# Editing a nanobody against a KTSC domain-containing protein

A phenylalanine on a helix, between a lysine and an aspartate in the sequence, is the landmark of this site. The target is a KTSC domain-containing protein from Salisediminibacterium, possibly just one domain of it, and the binder is a 120-residue nanobody. All structures and binding effects here were computed rather than measured, and they may be mistaken.

Target sequence: MEQTTIRDGYFDHLKFDDSNKQLHVRFSSGKYFLHYEVNKFDYIGLLSSSQMRRYYEDTILKKYPPEDMKN

Starting nanobody: QVKLQQSGGGLVQPGGSLRLSCAASESIFGIYYMGWYRQAPGNQRELVATISSDGSTEYADSVKGRFTISRDNAKNTVYLQMNNLEPGDTAVYYCNLLQLSRSGRLLNYWGQGTQVTVSS

Co-folded model of the target and the binder:
């Protein structure tokens, strides 16, 4: 599972499980979202974006409804 | 500071081929992904192909079977071989490099862009 530390005030870190196509998002607030069936292109697009929060809200959240993992 | 220098674009007829190159100015520790994006006039920039540190590749559906990404670690260079080009491939192509620093911070580098035009 690939993990990337962001710590930009919105994201804390991201983990991408390539085997299961799942994106784990830990926010700076402590919230934790799990996204299912995530295309790797969208994950790489998020990492390469100059505006990661906007990309996440406009692309990831719209295409891949999250499960709020509450812990 | 790392700079990415692109080359290899141009004008080509439909069915033709081009090879794009993107060379980093220095050896880069911690390369996470390298890839190619393209942007046609009036469109958003789209990811075309990517190659990870372990050599695995991913392609946009529109280019599968026609485009091949590869890299030469000794030369700090990534390539995009584009075969059987179509007018819809006309765009400015940008190379991208994602680096993970030793602290785990993500660093993002972009090339200057290379025009590819497919026209009869």
């Amino acid at each position: 599972m690939e993990q990337t530390t962001i710590r930009d005030g919105y994201f804390d870190h991201l983990k991408f499980d390539d085997s299961n196509k799942q994106l784990h998002v830990r926010f700076s607030s402590g919230k934790y979202f799990l996204h299912y069936e995530v295309n790797k292109f969208d994950y790489i697009g998020l990492l390469s974006s100059s505006q990661m929060r906007r990309y996440y809200e406009d692309t990831i959240l719209k295409k891949y409804p999250p499960e709020d993992m509450k812990n | 500071q790392v700079k990415l220098q692109q080359s290899g674009g141009g004008l080509v007829q439909p069915g033709g081929s081009l090879r794009l190159s993107c060379a980093a100015s220095e050896s880069i520790f911690g390369i996470y992904y390298m890839g190619w994006y393209r942007q046609a006039p009036g469109n958003q920039r789209e990811l075309v192909a990517t190659i990870s540190s372990d050599g695995s590749t991913e392609y946009a559906d529109s280019v599968k079977g026609r485009f091949t990404i590869s890299r030469d670690n000794a030369k700090n260079t990534v390539y995009l071989q584009m075969n059987n080009l179509e007018p819809g491939d006309t765009a400015v192509y940008y190379c991208n490099l994602l680096q993970l620093s030793r602290s785990g911070r993500l660093l993002n580098y972009w090339g200057q862009g290379t025009q590819v035009t497919v026209s009869s």

Numbering runs sequentially along each chain and follows no antibody scheme. The phenylalanine, target F41, shares a helical face with K40, Y43, I44, L47 and S48. At the start, the binder's framework and all its CDRs lay against this face, while CDR1 and CDR3 also reached E2 and T4 on the target's N-terminal strand. Each round edited the current lead, and its edits were carried forward only if they improved on it.

## Round 1: Y59S

When Y59S was introduced in CDR2, predicted binding held steady. The tyrosine had only grazed target F41, and serine did the same, so the ring seemed to contribute little. A new hydrogen bond from binder S52 to target K40 brought no evident benefit.

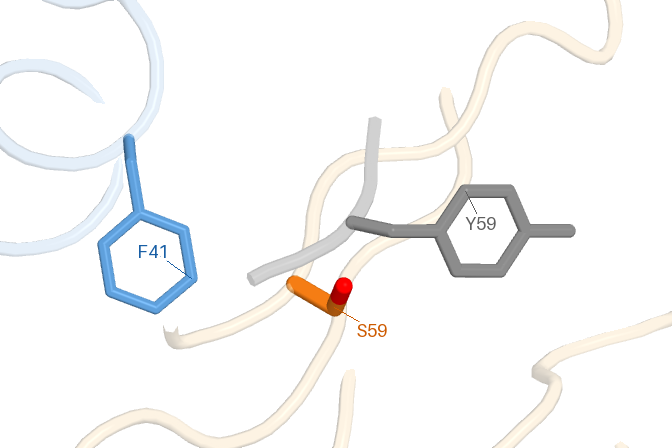
Y59S beside target F41, with the old side chain in gray, the new one in orange and target residues in blue. Throughout, dashed lines are the polar contacts of just the one model drawn; the description keeps to bonds found in a majority of the models.

## Round 2: Y59L

After Y59L, the binder was predicted to hold the target about as tightly as the current lead did. Leucine also stayed at the fringe of target F41, probably too peripheral for its nonpolar surface to help. Binder W110 lost contact with target S48 at no apparent cost.

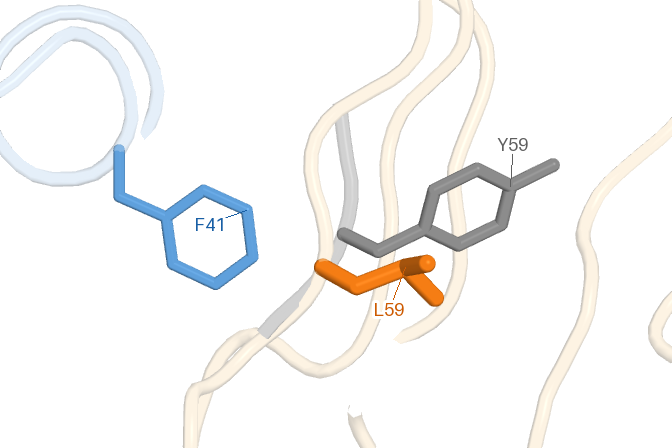
Y59L shown with target F41.

## Round 3: Y59F and G104L

With Y59F in CDR2 and G104L in CDR3, the modelled complex formed about as readily as before. Binder F59 only brushed target F41. G104 had skimmed target T4 and T5, whereas L104 rested against Q3 and made a backbone-to-backbone hydrogen bond with T5. Binder W110 again lost target S48, and the starting design remained the current lead.

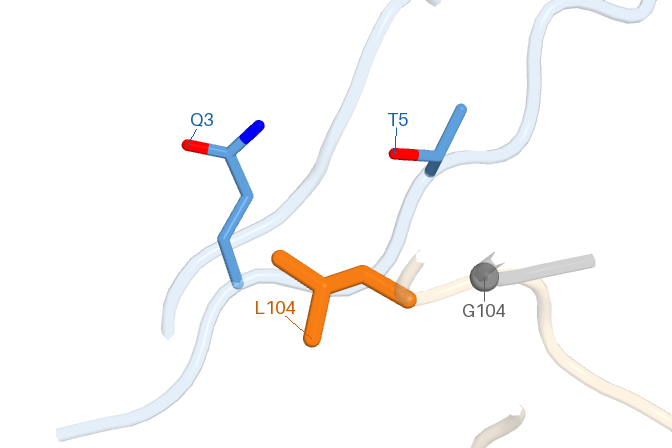
G104L shown with target Q3 and T5.

## Round 4: S52H

On assessment of S52H in CDR2, the binder far outperformed the current lead in predicted binding. Serine had made no stable contact with the target, but histidine hydrogen-bonded to target E2. Its longer side chain can offer an NH to a carboxylate, which plausibly anchored the start of the strand. Binder L106 also gained a backbone hydrogen bond with target T5. This design became the current lead.

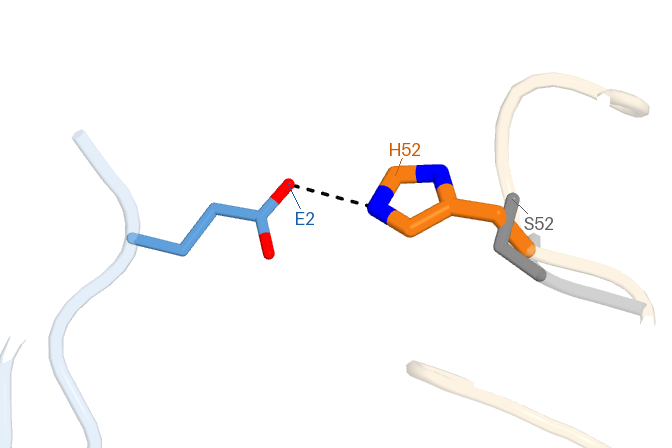
S52H shown with target E2.

## Round 5: L100Q

L100Q in CDR3 was expected to lower affinity sharply. Leucine had lain against target T4, while glutamine hydrogen-bonded to T4 and the backbone of Q3. Binder Y33 gained contact with target E2, but L106 lost both its backbone bond with target T5 and its contact with I6. The new polar bonds apparently could not replace the leucine's nonpolar fit.

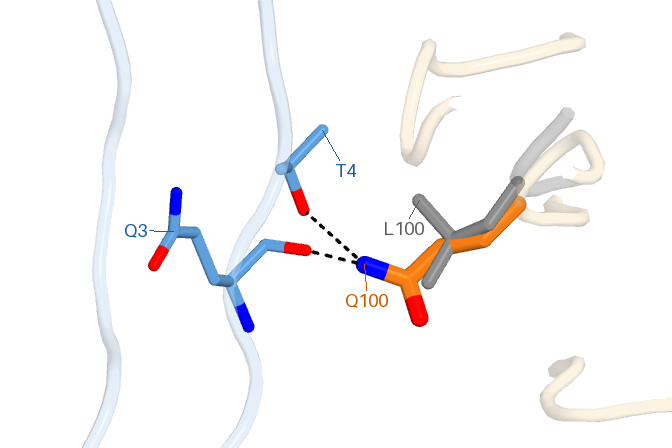
L100Q shown with target Q3 and T4.

## Round 6: E58L and G104L

When E58L in CDR2 and G104L in CDR3 were introduced together, predicted binding tightened. Binder L58 gave up the glutamate's salt bridge with target K40 but still lay against K40 and F41, where leucine may suit the lysine's hydrocarbon stem and the aromatic ring. L104 kept the glycine's backbone bond with target T5 and added contact with Q3.

Binder Y33 gained hydrogen bonds to target E2 and K40, while binder T50 lost target I44. Neither edit was tested alone, so the gain belonged to the pair, and both passed into the current lead.

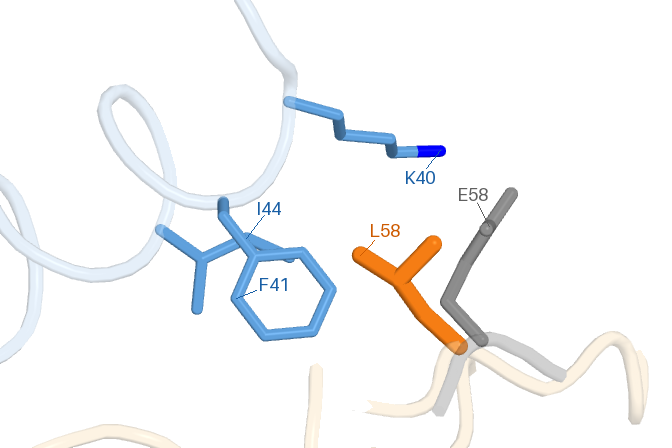
E58L shown with target K40, F41 and I44.

## Round 7: L104K

After L104K, the binder's predicted hold on the target was about as tight as the current lead's. Lysine lost the contact with target Q3 but kept the backbone bond with T5. Such a bond needs no particular side chain, which may explain why a charge was tolerated.

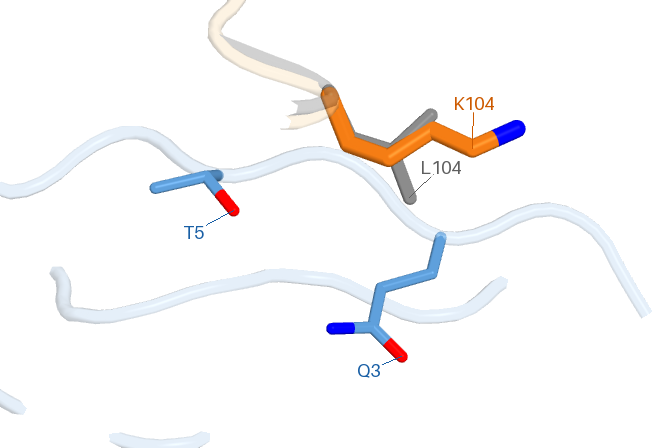
L104K shown with target Q3 and T5.

## Round 8: Y59D

Upon Y59D, the complex was predicted to form as readily as before. Aspartate, like every residue tried there, made only glancing contact with target F41. Binder position 59 appeared indifferent to size and even to negative charge.

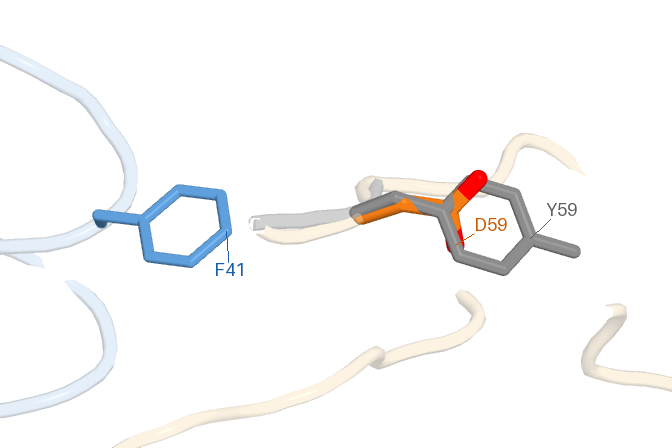
Y59D shown with target F41.

## Round 9: N96D and L104T

Assessed with N96D and L104T in CDR3, the binder fell far short of the current lead in predicted binding. N96 had hydrogen-bonded to target S48, and L104 had met target Q3 and T5. The variant could not be placed reliably on the target, so its contacts were unknown. A charge buried near S48 could be costly, but this round alone could not separate the edits.

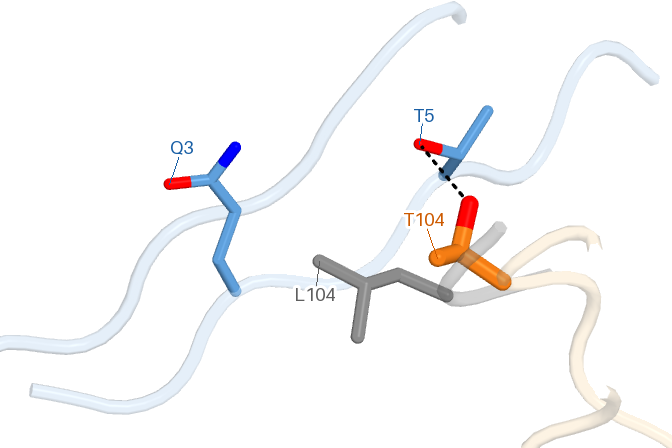
L104T shown with target Q3 and T5.

## Round 10: N108H

N108H in CDR3 was expected to reduce affinity greatly. Asparagine had hydrogen-bonded to the backbone of target S48. Histidine still touched S48 but bonded to the backbone of target L47 instead. The bulkier ring may have fitted poorly at the end of the helix, although so small a shift in contacts did not account for the size of the loss.

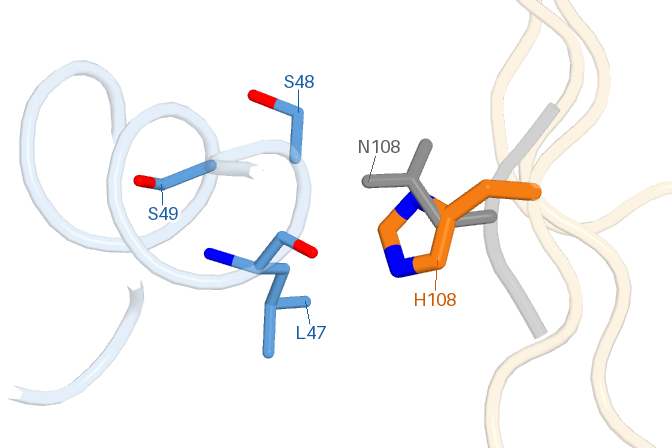
N108H shown with target L47, S48 and S49.

## Round 11: Y33K and L104P

When Y33K in CDR1 and L104P in CDR3 were introduced, predicted binding became far looser. Y33 had hydrogen-bonded to target E2 and K40 and covered K40 and I44, while L104 had touched target Q3 and paired with the T5 backbone. No dependable binding arrangement emerged for the variant. Lysine might be repelled by target K40, and proline restricts a loop and lacks a backbone NH, so either edit could have been responsible.

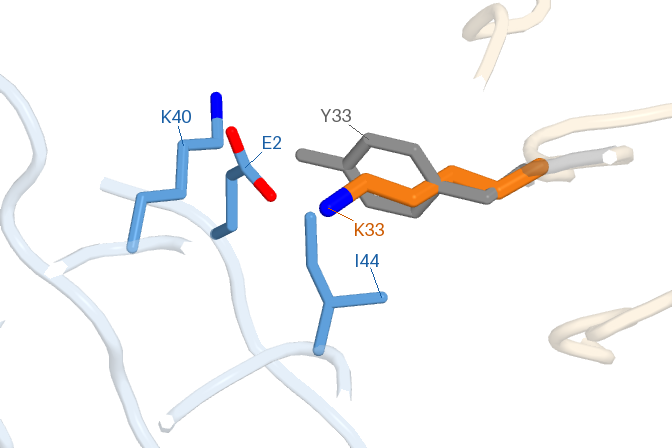
Y33K, with the variant laid onto the earlier design's pose, shown with target E2, K40 and I44.

## Round 12: L104T

After L104T alone, the binder was modelled to grip the target about as tightly as the current lead did. Threonine lost the contact with target Q3, kept the backbone bond with T5 and added another hydrogen bond to that residue. Its harmlessness here pointed to N96D, alone or in combination, as the source of the loss in round 9.

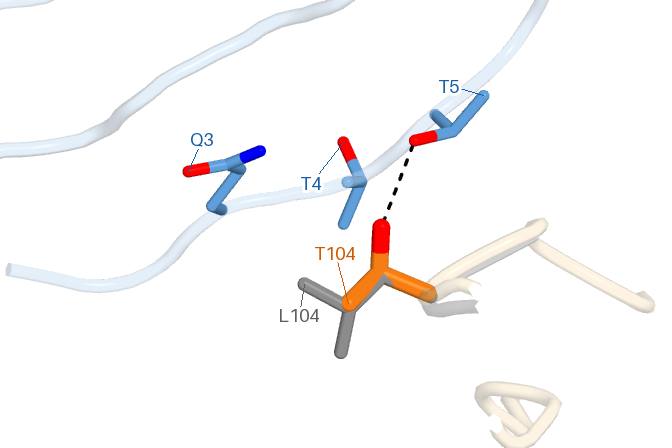
L104T shown with target Q3, T4 and T5.

## Round 13: L98V

Upon L98V in CDR3, the modelled complex formed far less readily. Leucine had rested against target L47, whereas the shorter valine touched S48 instead. Binder N108 gained a bond to the target L47 backbone, but binder Y32 lost target T4, Y33 lost its packing against K40, and L106 lost its backbone bond with T5. The leucine's reach probably helped seat the surrounding loops.

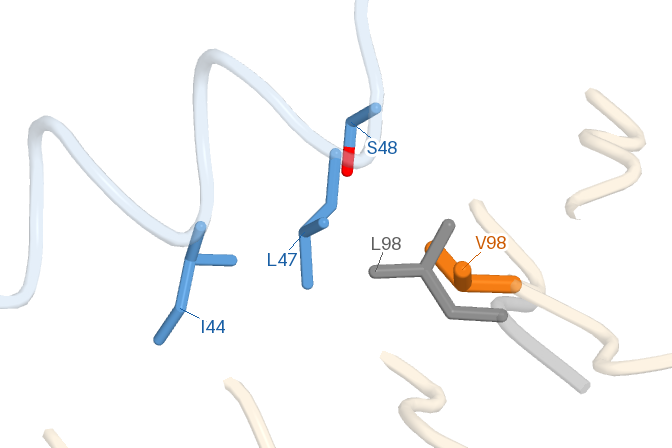
L98V shown with target I44, L47 and S48.

## Round 14: R105H

On assessment of R105H in CDR3, the binder matched the current lead in predicted binding. Arginine had scarcely reached target T5, and histidine settled against it. The added contact seemed too peripheral to matter, and the lead kept its arginine.

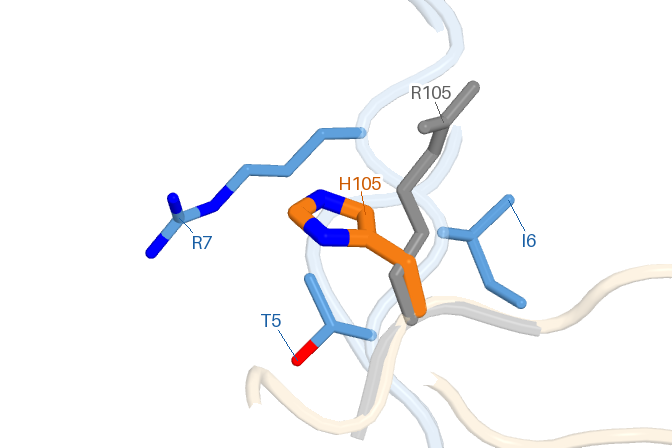
R105H shown with target T5, I6 and R7.

## Round 15: L106F and N108L

L106F with N108L, both in CDR3, was expected to lower affinity steeply. L106 had nestled among target T4, I6 and L47 while pairing with the T5 backbone, and N108 had bonded to the backbone of target S48. The variant's position on the target was too uncertain to interpret. Phenylalanine may have crowded the space between strand and helix, and leucine cannot make asparagine's side-chain hydrogen bonds, but neither effect was isolated.

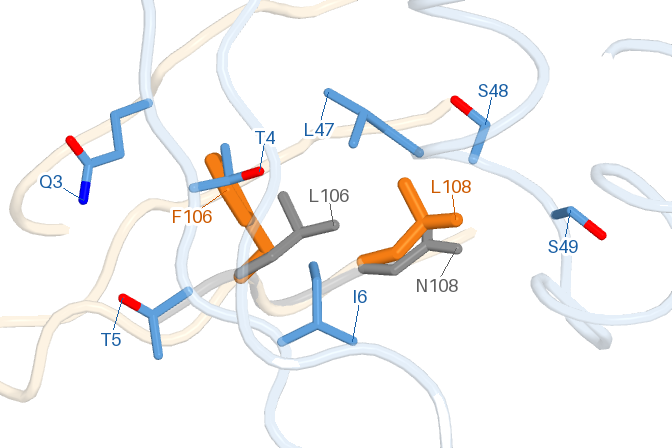
L106F and N108L, with the variant laid onto the earlier design's pose, shown with target Q3, T4, T5, I6, L47, S48 and S49.

## Round 16: Y33H

When Y33H was introduced in CDR1, predicted binding loosened. Tyrosine had spanned target E2, K40 and I44, but histidine retained only I44, probably because it was too short to bridge strand and helix. Binder Y32 shifted from target T4 and Y43 toward I44, and N96 lost its bond to target S48. New bonds from the binder's L104 backbone to target T4 and from N108 to the target L47 backbone did not compensate.

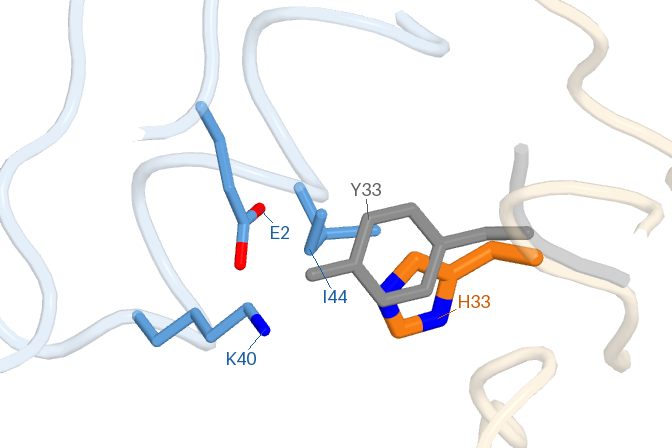
Y33H shown with target E2, K40 and I44.

## Round 17: Y32N

After Y32N in CDR1, the binder was predicted to hold the target more tightly than the current lead did. Tyrosine had hydrogen-bonded to target E2 and Y43 and lain against E2, T4 and L47, yet asparagine merely grazed E2. Meanwhile binder Y33 and L100 gained packing against E2, and H52 formed its hydrogen bond to E2 anew. Removing the large ring may have let these neighbors close around the glutamate.

The gain came despite lost hydrogen bonds from binder Y33 to target K40, N96 to target S48 and L104 to target T5. Y32N joined the current lead.

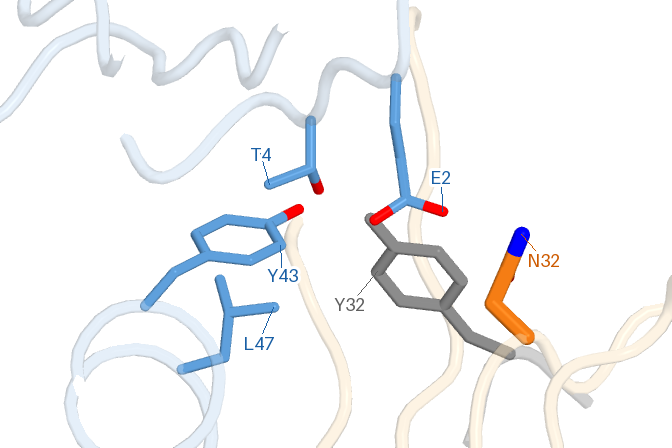
Y32N shown with target E2, T4, Y43 and L47.

## Round 18: R105V and L106M

With R105V and L106M in CDR3, the complex was predicted to form much less readily. In the current lead, R105 lay along target R7 and bonded to its backbone, whereas valine only skimmed T5. L106 had paired with the target T5 backbone and touched I6, L47 and M52, of which methionine kept only L47.

Binder L104 regained its backbone bond with T5, but H52 and L100 lost target E2, and S101 lost its bond to T4. The grip on the strand seemed to slacken, though neither edit could be singled out.

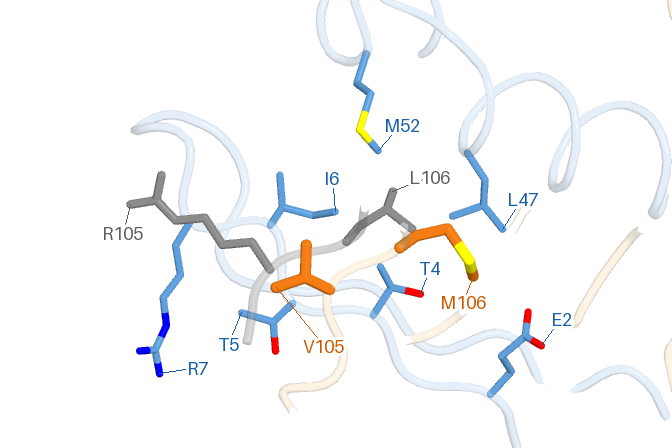
L106M and R105V shown with target E2, T4, T5, I6, R7, L47 and M52.

## Round 19: L100F and L104H

Assessed with L100F and L104H in CDR3, the binder greatly underperformed the current lead in predicted binding. F100 kept the leucine's contacts with target E2 and T4 and added L47. H104 met target Q3 and paired with the backbone of T5, which L104 had only brushed.

Binder S103 and N108 gained hydrogen bonds to target T5 and L47, respectively, but S101 lost its backbone bonds to T4 and T5, and R102 lost Q3. The larger ring at position 100 may have displaced the loop, since position 104 had tolerated other changes, but this remained untested.

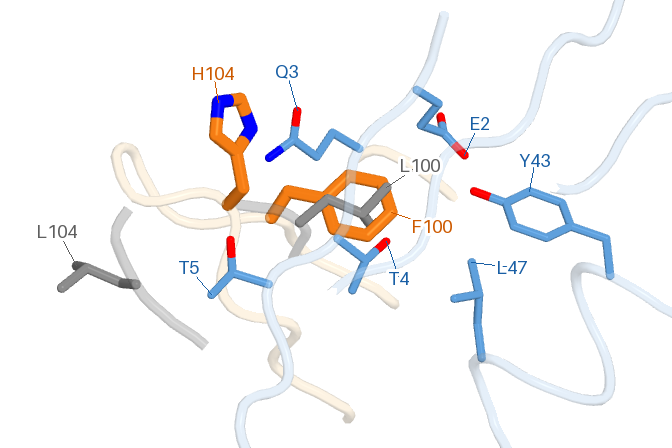
L100F and L104H shown with target E2, Q3, T4, T5, Y43 and L47.

## The final design

The best design overall came from round 17 and carried Y32N, S52H, E58L and G104L. Its predicted binding was far better than the starting nanobody's, and its interface was modelled with confidence.

Final nanobody: QVKLQQSGGGLVQPGGSLRLSCAASESIFGINYMGWYRQAPGNQRELVATIHSDGSTLYADSVKGRFTISRDNAKNTVYLQMNNLEPGDTAVYYCNLLQLSRSLRLLNYWGQGTQVTVSS

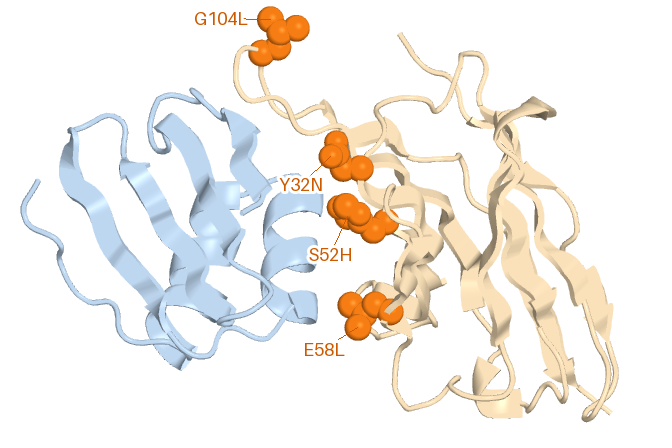
The whole final complex, with the target in pale blue, the binder in pale orange and the side chains that differ from the start as orange spheres.

## What this target wants from a binder

The predictions favored a binder that held the N-terminal strand and the helical face together. Around target E2, they favored hydrogen-bonding side chains with enough reach: histidine at binder position 52 and tyrosine at 33, which also covered target K40 and I44. The smaller asparagine was preferred to tyrosine at neighboring position 32.

Along the strand, the favored CDR3 made backbone hydrogen bonds to target T4 and T5 through S101, R102 and L106, with R105 reaching target R7. Leucine suited binder positions 98, 100 and 106, against target L47, T4 and I6. On the helix, binder L47, L58 and A60 gave nonpolar cover to target F41, and the salt bridge to K40 appeared dispensable. Target S48 was held by hydrogen bonds from binder Y37 and N108, with W110 alongside.

The predictions disfavored shortening binder L98 or Y33, putting glutamine at 100 or histidine at 108, and probably placing a negative charge at 96. Phenylalanine at 100 or 106, methionine at 106 and proline at 104 were also suspect, though each was seen only with a second edit. Position 59 was permissive, and 104 accepted leucine, lysine or threonine. Extra contacts alone did not improve predicted binding, and several variants that added them while disturbing the CDR3 backbone along the strand fared far worse.